# Nanobody designs against an Acinetobacter SinR family protein

Target, a SinR family protein from Acinetobacter (possibly a single domain of it): MTVYSVSYDLNKEGQNYKDVIAEIKKFNGYCKVMDSYWFVCSDTDATGVSERLRKHMDNNDNLLVMETSTNRQGWLNKDVWTWLKQHQASSV

Starting nanobody, numbered sequentially along the chain: DVQLVESGGGLVQAGGSLGLSCAASGTSIRYSDMGWYRQAPGKQREMVATSLSDGTTNYADSAKGRFTISRDNAKNTVYLQMNSLKPEDTAVYYCNYDYNNRRGNAFSYWGQGTQVTVSS

A model of the two together, with the target as the first chain:
């Protein structure tokens, strides 16, 4: 399993934030980082993660999926760091 | 580290019963949603039963009337009692920890799974 960061920007009020979030929660692990920034676990590549999420998005929306590395730093809730470190330690 | 350790799996005859346990460590289950999921070879993982932090329980149609989820917050453990087992119940059973507070935090953890095999 690989840990991916997922970041999105949904431009229309009619966009279904609930559907994007519901799809994120179907991954083999998830962790909310910020309102529109999540970690997910997947055994697919970044293309596979992106394709699942784009089903709920329009041409005007933004989506970025990037594989995470251990070279990261920030100011976040302790539970987010615990989650990230544990899931990266499984040799993704 | 957060760990979920399933136990109680094994081989059982059709019509029999098994009790599964999931012991959590490194976090409290008190304010989390807990669940049992299963995956048969070549199939997608599916929900079997959930125990929400507010006391609500939900069951897949295939489990209703046969399976019972329960939790013991003091022992930090969730259970799945499985009765009237069928060969179709053969799968690896996974414990899920799912925390969602409305103010920010949302994350999930999974156990390693325990094998349940129901022979005809």

All structures and outcomes described here are computed predictions, and none comes from an assay.

## Gly104Tyr

Gly104, in the nanobody's CDR3 loop, only grazes the target's Lys32. Replacing it with tyrosine is predicted to be severely damaging, and the starting design remains the current lead. No reliable binding pose emerges. The loop may need glycine's backbone freedom here, which the sparse contacts would not reveal.

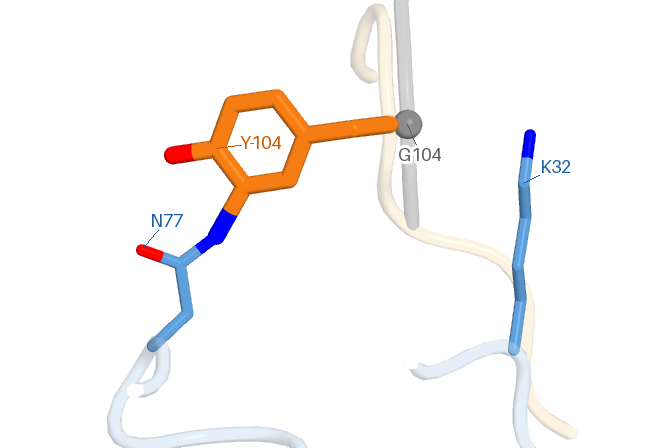
Gly104Tyr near Lys32 and Asn77, with the old side chain in gray, the new one in orange and target residues in blue. The close-ups each come from a single predicted structure, whose polar contacts are dashed; the text follows the consensus of the predictions, so the two can differ.

## Asn100Asp + Tyr109Ala

In CDR3, Asn100 hydrogen-bonds to the target's Lys25 and Tyr30, while Tyr109 rests against Trp83, Gln86 and His87 on a target helix. The calculation strongly disfavors the pair, and it cannot place the nanobody with confidence. Alanine removes the ring that covered the helix and aspartate adds a charge, so either could be responsible.

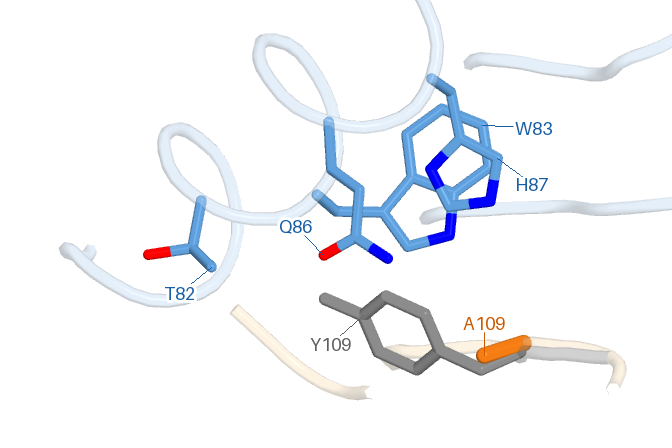
Tyr109Ala, overlaid on the lead's pose, beside the target's Trp83, Gln86 and His87.

## Tyr109His

This design changes only the tyrosine lying on the target's Trp83, Gln86 and His87. It ranks far worse than the current lead, with no dependable pose. Histidine is aromatic but smaller and more polar, and it probably covers this patch less well.

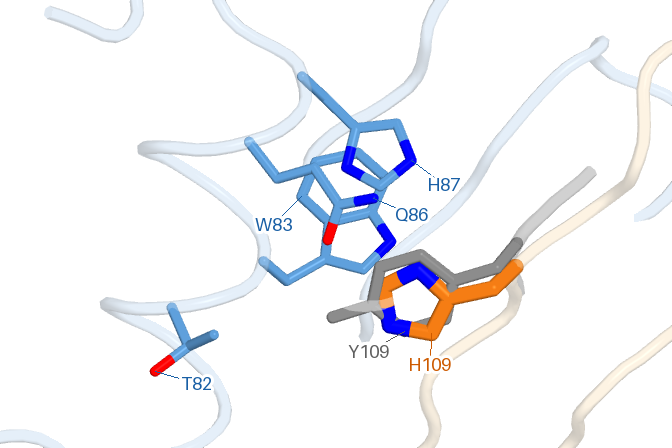
Tyr109His beside the target's Thr82, Trp83, Gln86 and His87.

## Phe107Gly

Phe107 of CDR3 packs between Cys31, on a target strand, and the target's helical Asp79 and Trp83. Glycine here brings a large predicted loss. The binding mode becomes uncertain, plausibly because removing the side chain empties a hydrophobic contact site and loosens the loop.

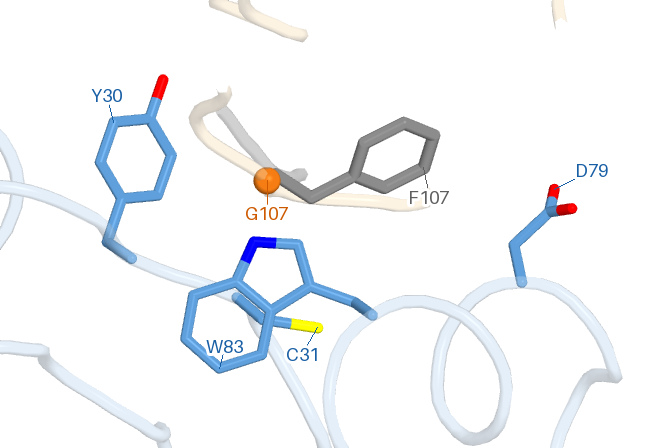
Phe107Gly, overlaid on the lead's pose, with the target's Tyr30, Cys31, Asp79 and Trp83.

## Asp98Glu + Phe107Arg

Asp98 in CDR3 both hydrogen-bonds to and leans on the target's Tyr30, and Phe107 meets the target's Cys31, Asp79 and Trp83. Together the replacements are predicted to be highly damaging, leaving no trustworthy pose. Arginine might in principle pair with Asp79, but it puts a charge among largely nonpolar neighbors. The longer glutamate could also fit Tyr30 poorly, and the two effects cannot be separated.

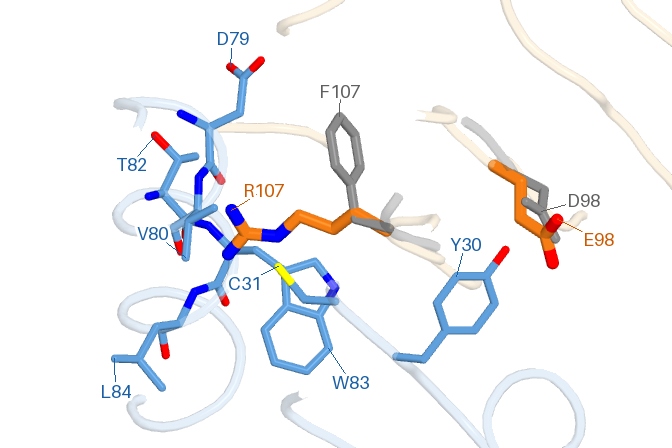
Asp98Glu + Phe107Arg, overlaid on the lead's pose, with the target's Tyr30, Cys31, Asp79 and Trp83.

## Asn100Tyr + Tyr109Asn

Here two CDR3 residues trade identities: the asparagine bonded to the target's Lys25 and Tyr30, and the tyrosine on its Trp83, Gln86 and His87. The design ranks much worse, and its pose is unresolved. A small amide at 109 is probably a poor substitute for a ring, though the added bulk at 100 may contribute.

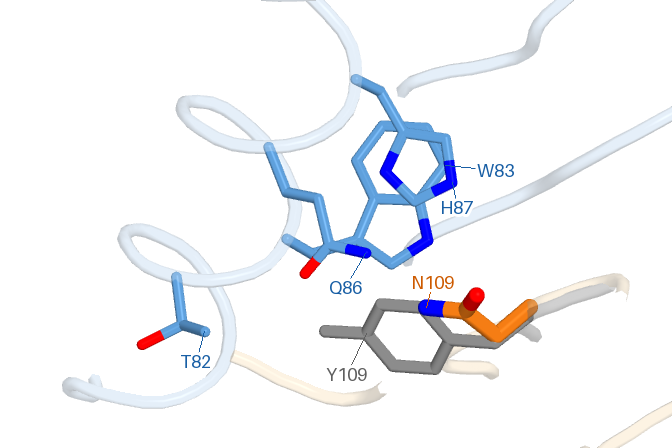
Tyr109Asn, overlaid on the lead's pose, near the target's Trp83, Gln86 and His87.

## Phe107Pro + Tyr109Trp

This design replaces both CDR3 rings that flank the target's Trp83, with Phe107 also reaching target Cys31 and Asp79, and Tyr109 reaching Gln86 and His87. A heavy predicted loss follows, and no convincing complex forms. Proline could distort the backbone between residues 106 and 108, which hydrogen-bond to the target's strand. Tryptophan may be too large, but this pair cannot establish that.

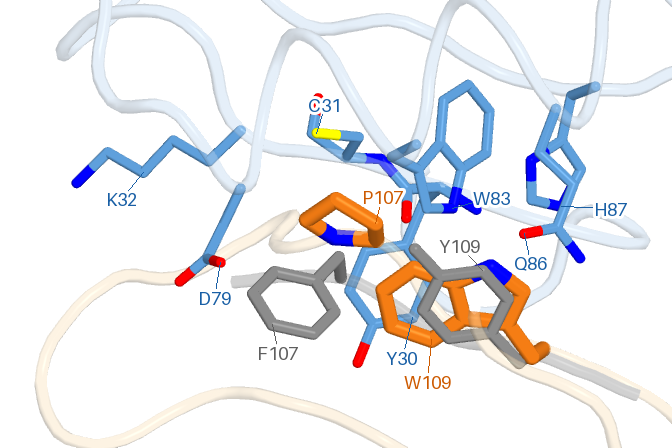
Phe107Pro + Tyr109Trp, overlaid on the lead's pose, with the target's Cys31, Asp79, Trp83, Gln86 and His87.

## Ser108Val

Ser108 in CDR3 sits against the target's Tyr30 and bonds to that residue's backbone through both its own backbone and its hydroxyl. Its backbone also bonds to the target's Trp83. Valine is disfavored by the calculation, though less severely than the earlier replacements. There is again no reliable pose, perhaps because a branched side chain crowds a spot where the two backbones come close.

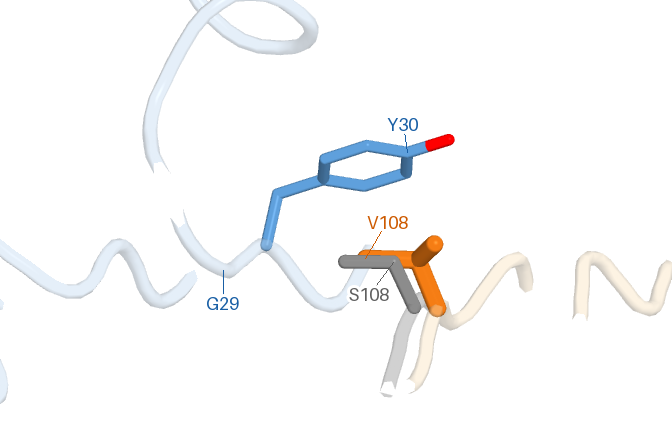
Ser108Val next to the target's Gly29 and Tyr30.

## Tyr109Leu

Leucine takes the place of the ring that packs against the target's Trp83, Gln86 and His87. The replacement is predicted to be very damaging, and the nanobody has no well-defined placement. Hydrophobicity alone seems insufficient, and the patch may need tyrosine's broad, flat face.

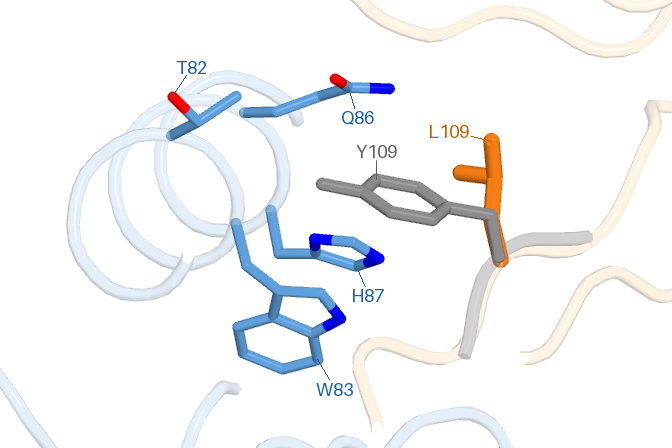
Tyr109Leu, overlaid on the lead's pose, against the target's Trp83, Gln86 and His87.

## Gly104Asp

The glycine that brushes the target's Lys32 becomes an aspartate, opposite in charge to that lysine. This design ranks far below the current lead, which is still the starting sequence. No credible pose appears. Since tyrosine and aspartate fare alike despite their different chemistry, the likelier cause is a loop shape that depends on glycine.

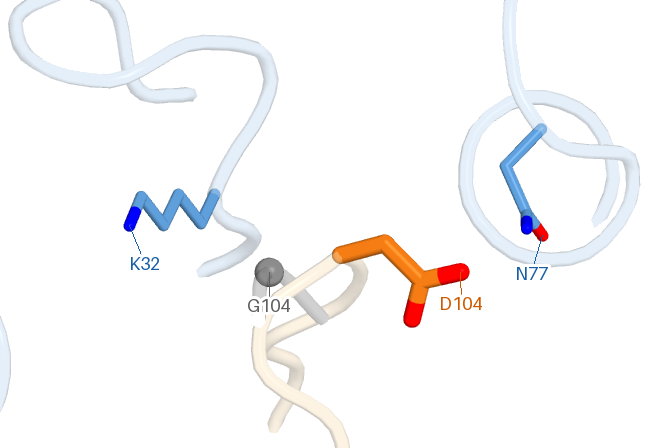
Gly104Asp, overlaid on the lead's pose, near the target's Lys32 and Asn77.

## Asn96Trp

Asn96, at the base of CDR3, has no consistent contact with the target. Tryptophan here is predicted to be advantageous, and this design becomes the current lead.

The new ring makes only glancing contact with the target's Tyr30, but the loop's other contacts shift. The nanobody's Asn105 now hydrogen-bonds to the backbone of target Lys32 and Val33 and packs against Val80. Meanwhile Asn100 gives up its bonds to target Lys25 and Tyr30, and Ala106 leaves target Trp38. The benefit may be indirect, with the bulky ring supporting a different loop conformation.

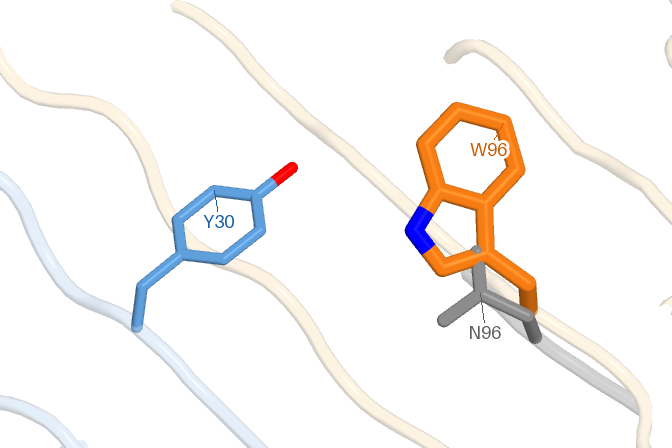
Asn96Trp beside the target's Tyr30.

## Arg103Ser + Tyr109Phe

In the current lead, Arg103 of CDR3 just reaches Asn77 in a target loop, and Tyr109 lies on target Trp83, Gln86 and His87. The combination gives a predicted loss and is not carried forward.

Phe109 keeps the same partners, and Ser103 hydrogen-bonds to and packs against Asn77. The nanobody's Asn101 gains a bond to target Asp79, while its Asp1 loses contact with target Gln86. These contacts do not readily explain the decline, which could stem from either replacement. A phenyl ring at 109 is at least compatible with the pose.

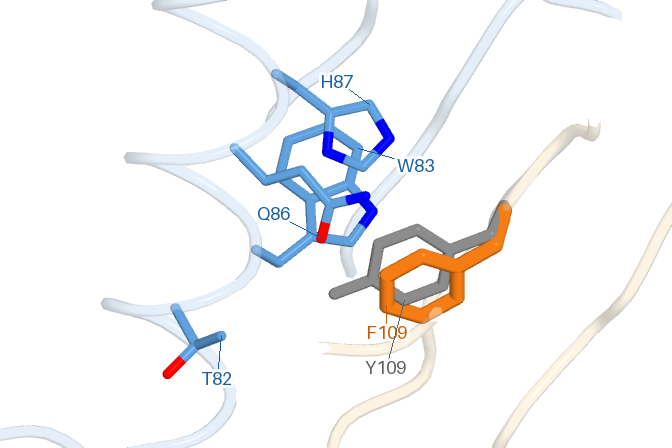
Tyr109Phe against the target's Thr82, Trp83, Gln86 and His87.

## Ala106Ile + Ser108Gly

Ala106 in CDR3 now meets the target only through a backbone-to-backbone hydrogen bond with Lys32. Ser108 packs against and bonds to target Tyr30, with a further backbone bond to Trp83. The calculation favors the pair, which joins Trp96 in the current lead.

Ile106 keeps the backbone bond and packs against the target's Lys25, Tyr30, Lys32 and Trp38. Gly108 loses serine's side-chain contacts but preserves both backbone bonds. The nanobody's Trp96 now hydrogen-bonds to Tyr30, and its framework Trp110 trades a bond to the backbone of target Asn28 for packing against that residue. Isoleucine plausibly fills a surface of aromatic rings and lysine stems, while glycine may ease the close approach, but neither is tested alone.

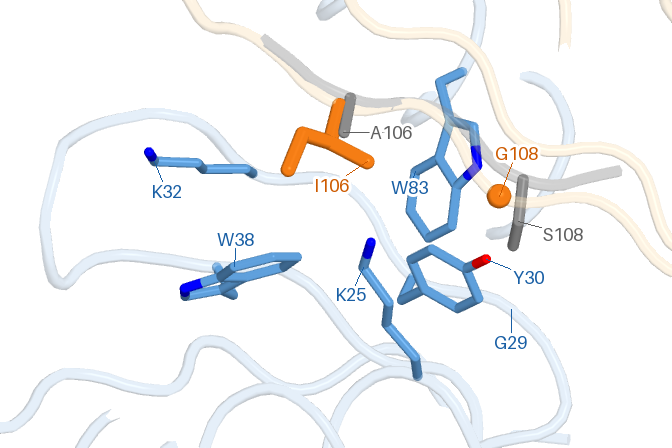
Ala106Ile + Ser108Gly with the target's Lys25, Tyr30, Lys32, Trp38 and Trp83.

## Phe107Val + Tyr109Ser

Phe107 at this stage touches the target's Cys31, Asp79, Val80 and Trp83, and Tyr109 touches its Trp83 and His87. Shrinking both is strongly disfavored, so the current lead stands. The pose is no longer reliable, probably because too much packing around Trp83 disappears. Given the earlier results at 109, serine alone might account for this, which leaves valine's effect unknown.

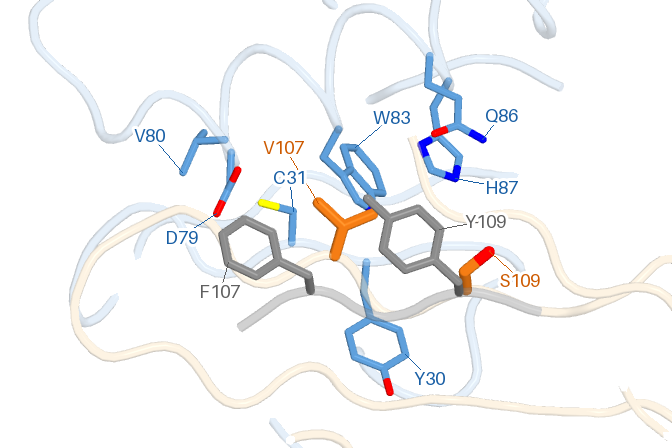
Phe107Val + Tyr109Ser, overlaid on the lead's pose, with the target's Cys31, Val80, Trp83 and His87.

## Phe107Ile

This time only the phenylalanine contacting the target's Cys31, Asp79, Val80 and Trp83 changes. The result is a predicted gain, and Ile107 is carried into the current lead.

Isoleucine no longer reaches Cys31 but keeps the other partners. Elsewhere, the nanobody's Asn101 bonds to target Asp79, Arg103 packs against target Asn77, and Trp110 bonds to the backbone of target Lys25. The site apparently needs hydrophobic bulk but not a ring, and the more compact side chain may let the loop settle closer.

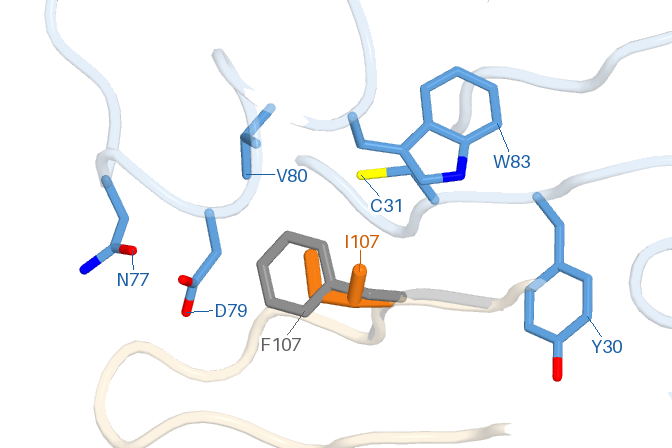
Phe107Ile among the target's Cys31, Asn77, Asp79, Val80 and Trp83.

## Tyr97Phe

Tyr97 in CDR3 has only marginal contact with the target's Tyr30. Removing its hydroxyl is predicted to be tolerated, with essentially no change in rank, and the current lead is retained. Phe97 stays just as peripheral, although the nanobody's Trp110 loses its bond to the backbone of target Lys25. The hydroxyl appears to contribute little.

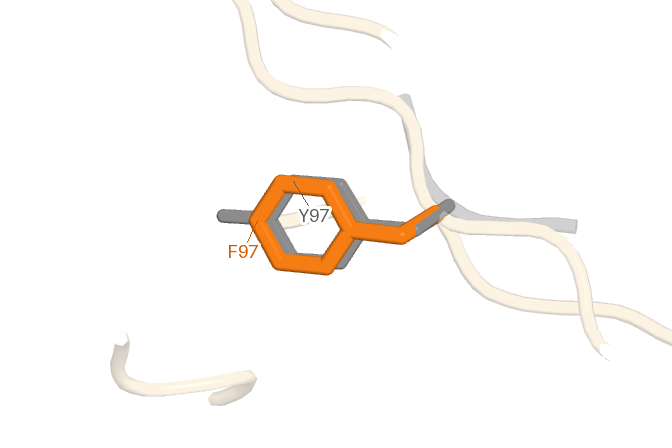
Tyr97Phe, with no target residue close enough to be drawn.

## Asn96Trp + Ala106Ile + Phe107Ile + Ser108Gly

The best design overall carries these four replacements. It ranks far better than the starting nanobody, and its interface is predicted with confidence.

Final sequence: DVQLVESGGGLVQAGGSLGLSCAASGTSIRYSDMGWYRQAPGKQREMVATSLSDGTTNYADSAKGRFTISRDNAKNTVYLQMNSLKPEDTAVYYCWYDYNNRRGNIIGYWGQGTQVTVSS

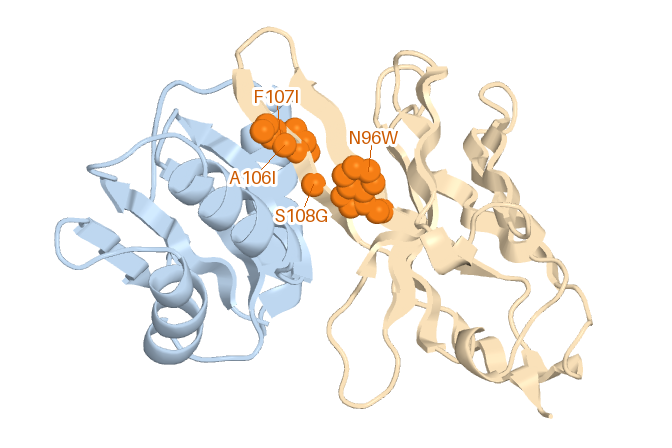
The final complex, with the target in pale blue, the nanobody in pale orange and the side chains that differ from the start as orange spheres.

The predictions favor a CDR3 that pairs with the target's strand and packs against the neighboring helix. Nanobody residues 106 and 108 make backbone bonds to target Lys32 and Tyr30, and Asn105 extends the bonding to the backbone of Lys32 and Val33. Isoleucine at 106, covering target Tyr30, Lys32 and Trp38, is favored together with glycine at 108. On the helix, the preference is for a substantial hydrophobic residue at 107, with isoleucine the best tried, and for tyrosine at 109 against Trp83 and His87.

Around this core, the favored design has Trp96 and Asp98 hydrogen-bonding to target Tyr30, with Asp98 also forming a salt bridge to Lys25. Asn101 bonds to target Asn77 and Asp79. From the framework, Asp1 and Val2 meet target Gln86, while Trp110 packs against Asn28 and bonds to the backbone of Lys25 and Phe27.

The calculations argue against replacing Gly104, putting valine at 108, stripping the side chain from 107, or substituting histidine or leucine at 109. Arginine and proline at 107, and the other residues tried at 109, appear only in disfavored pairs, so the case against each is less certain.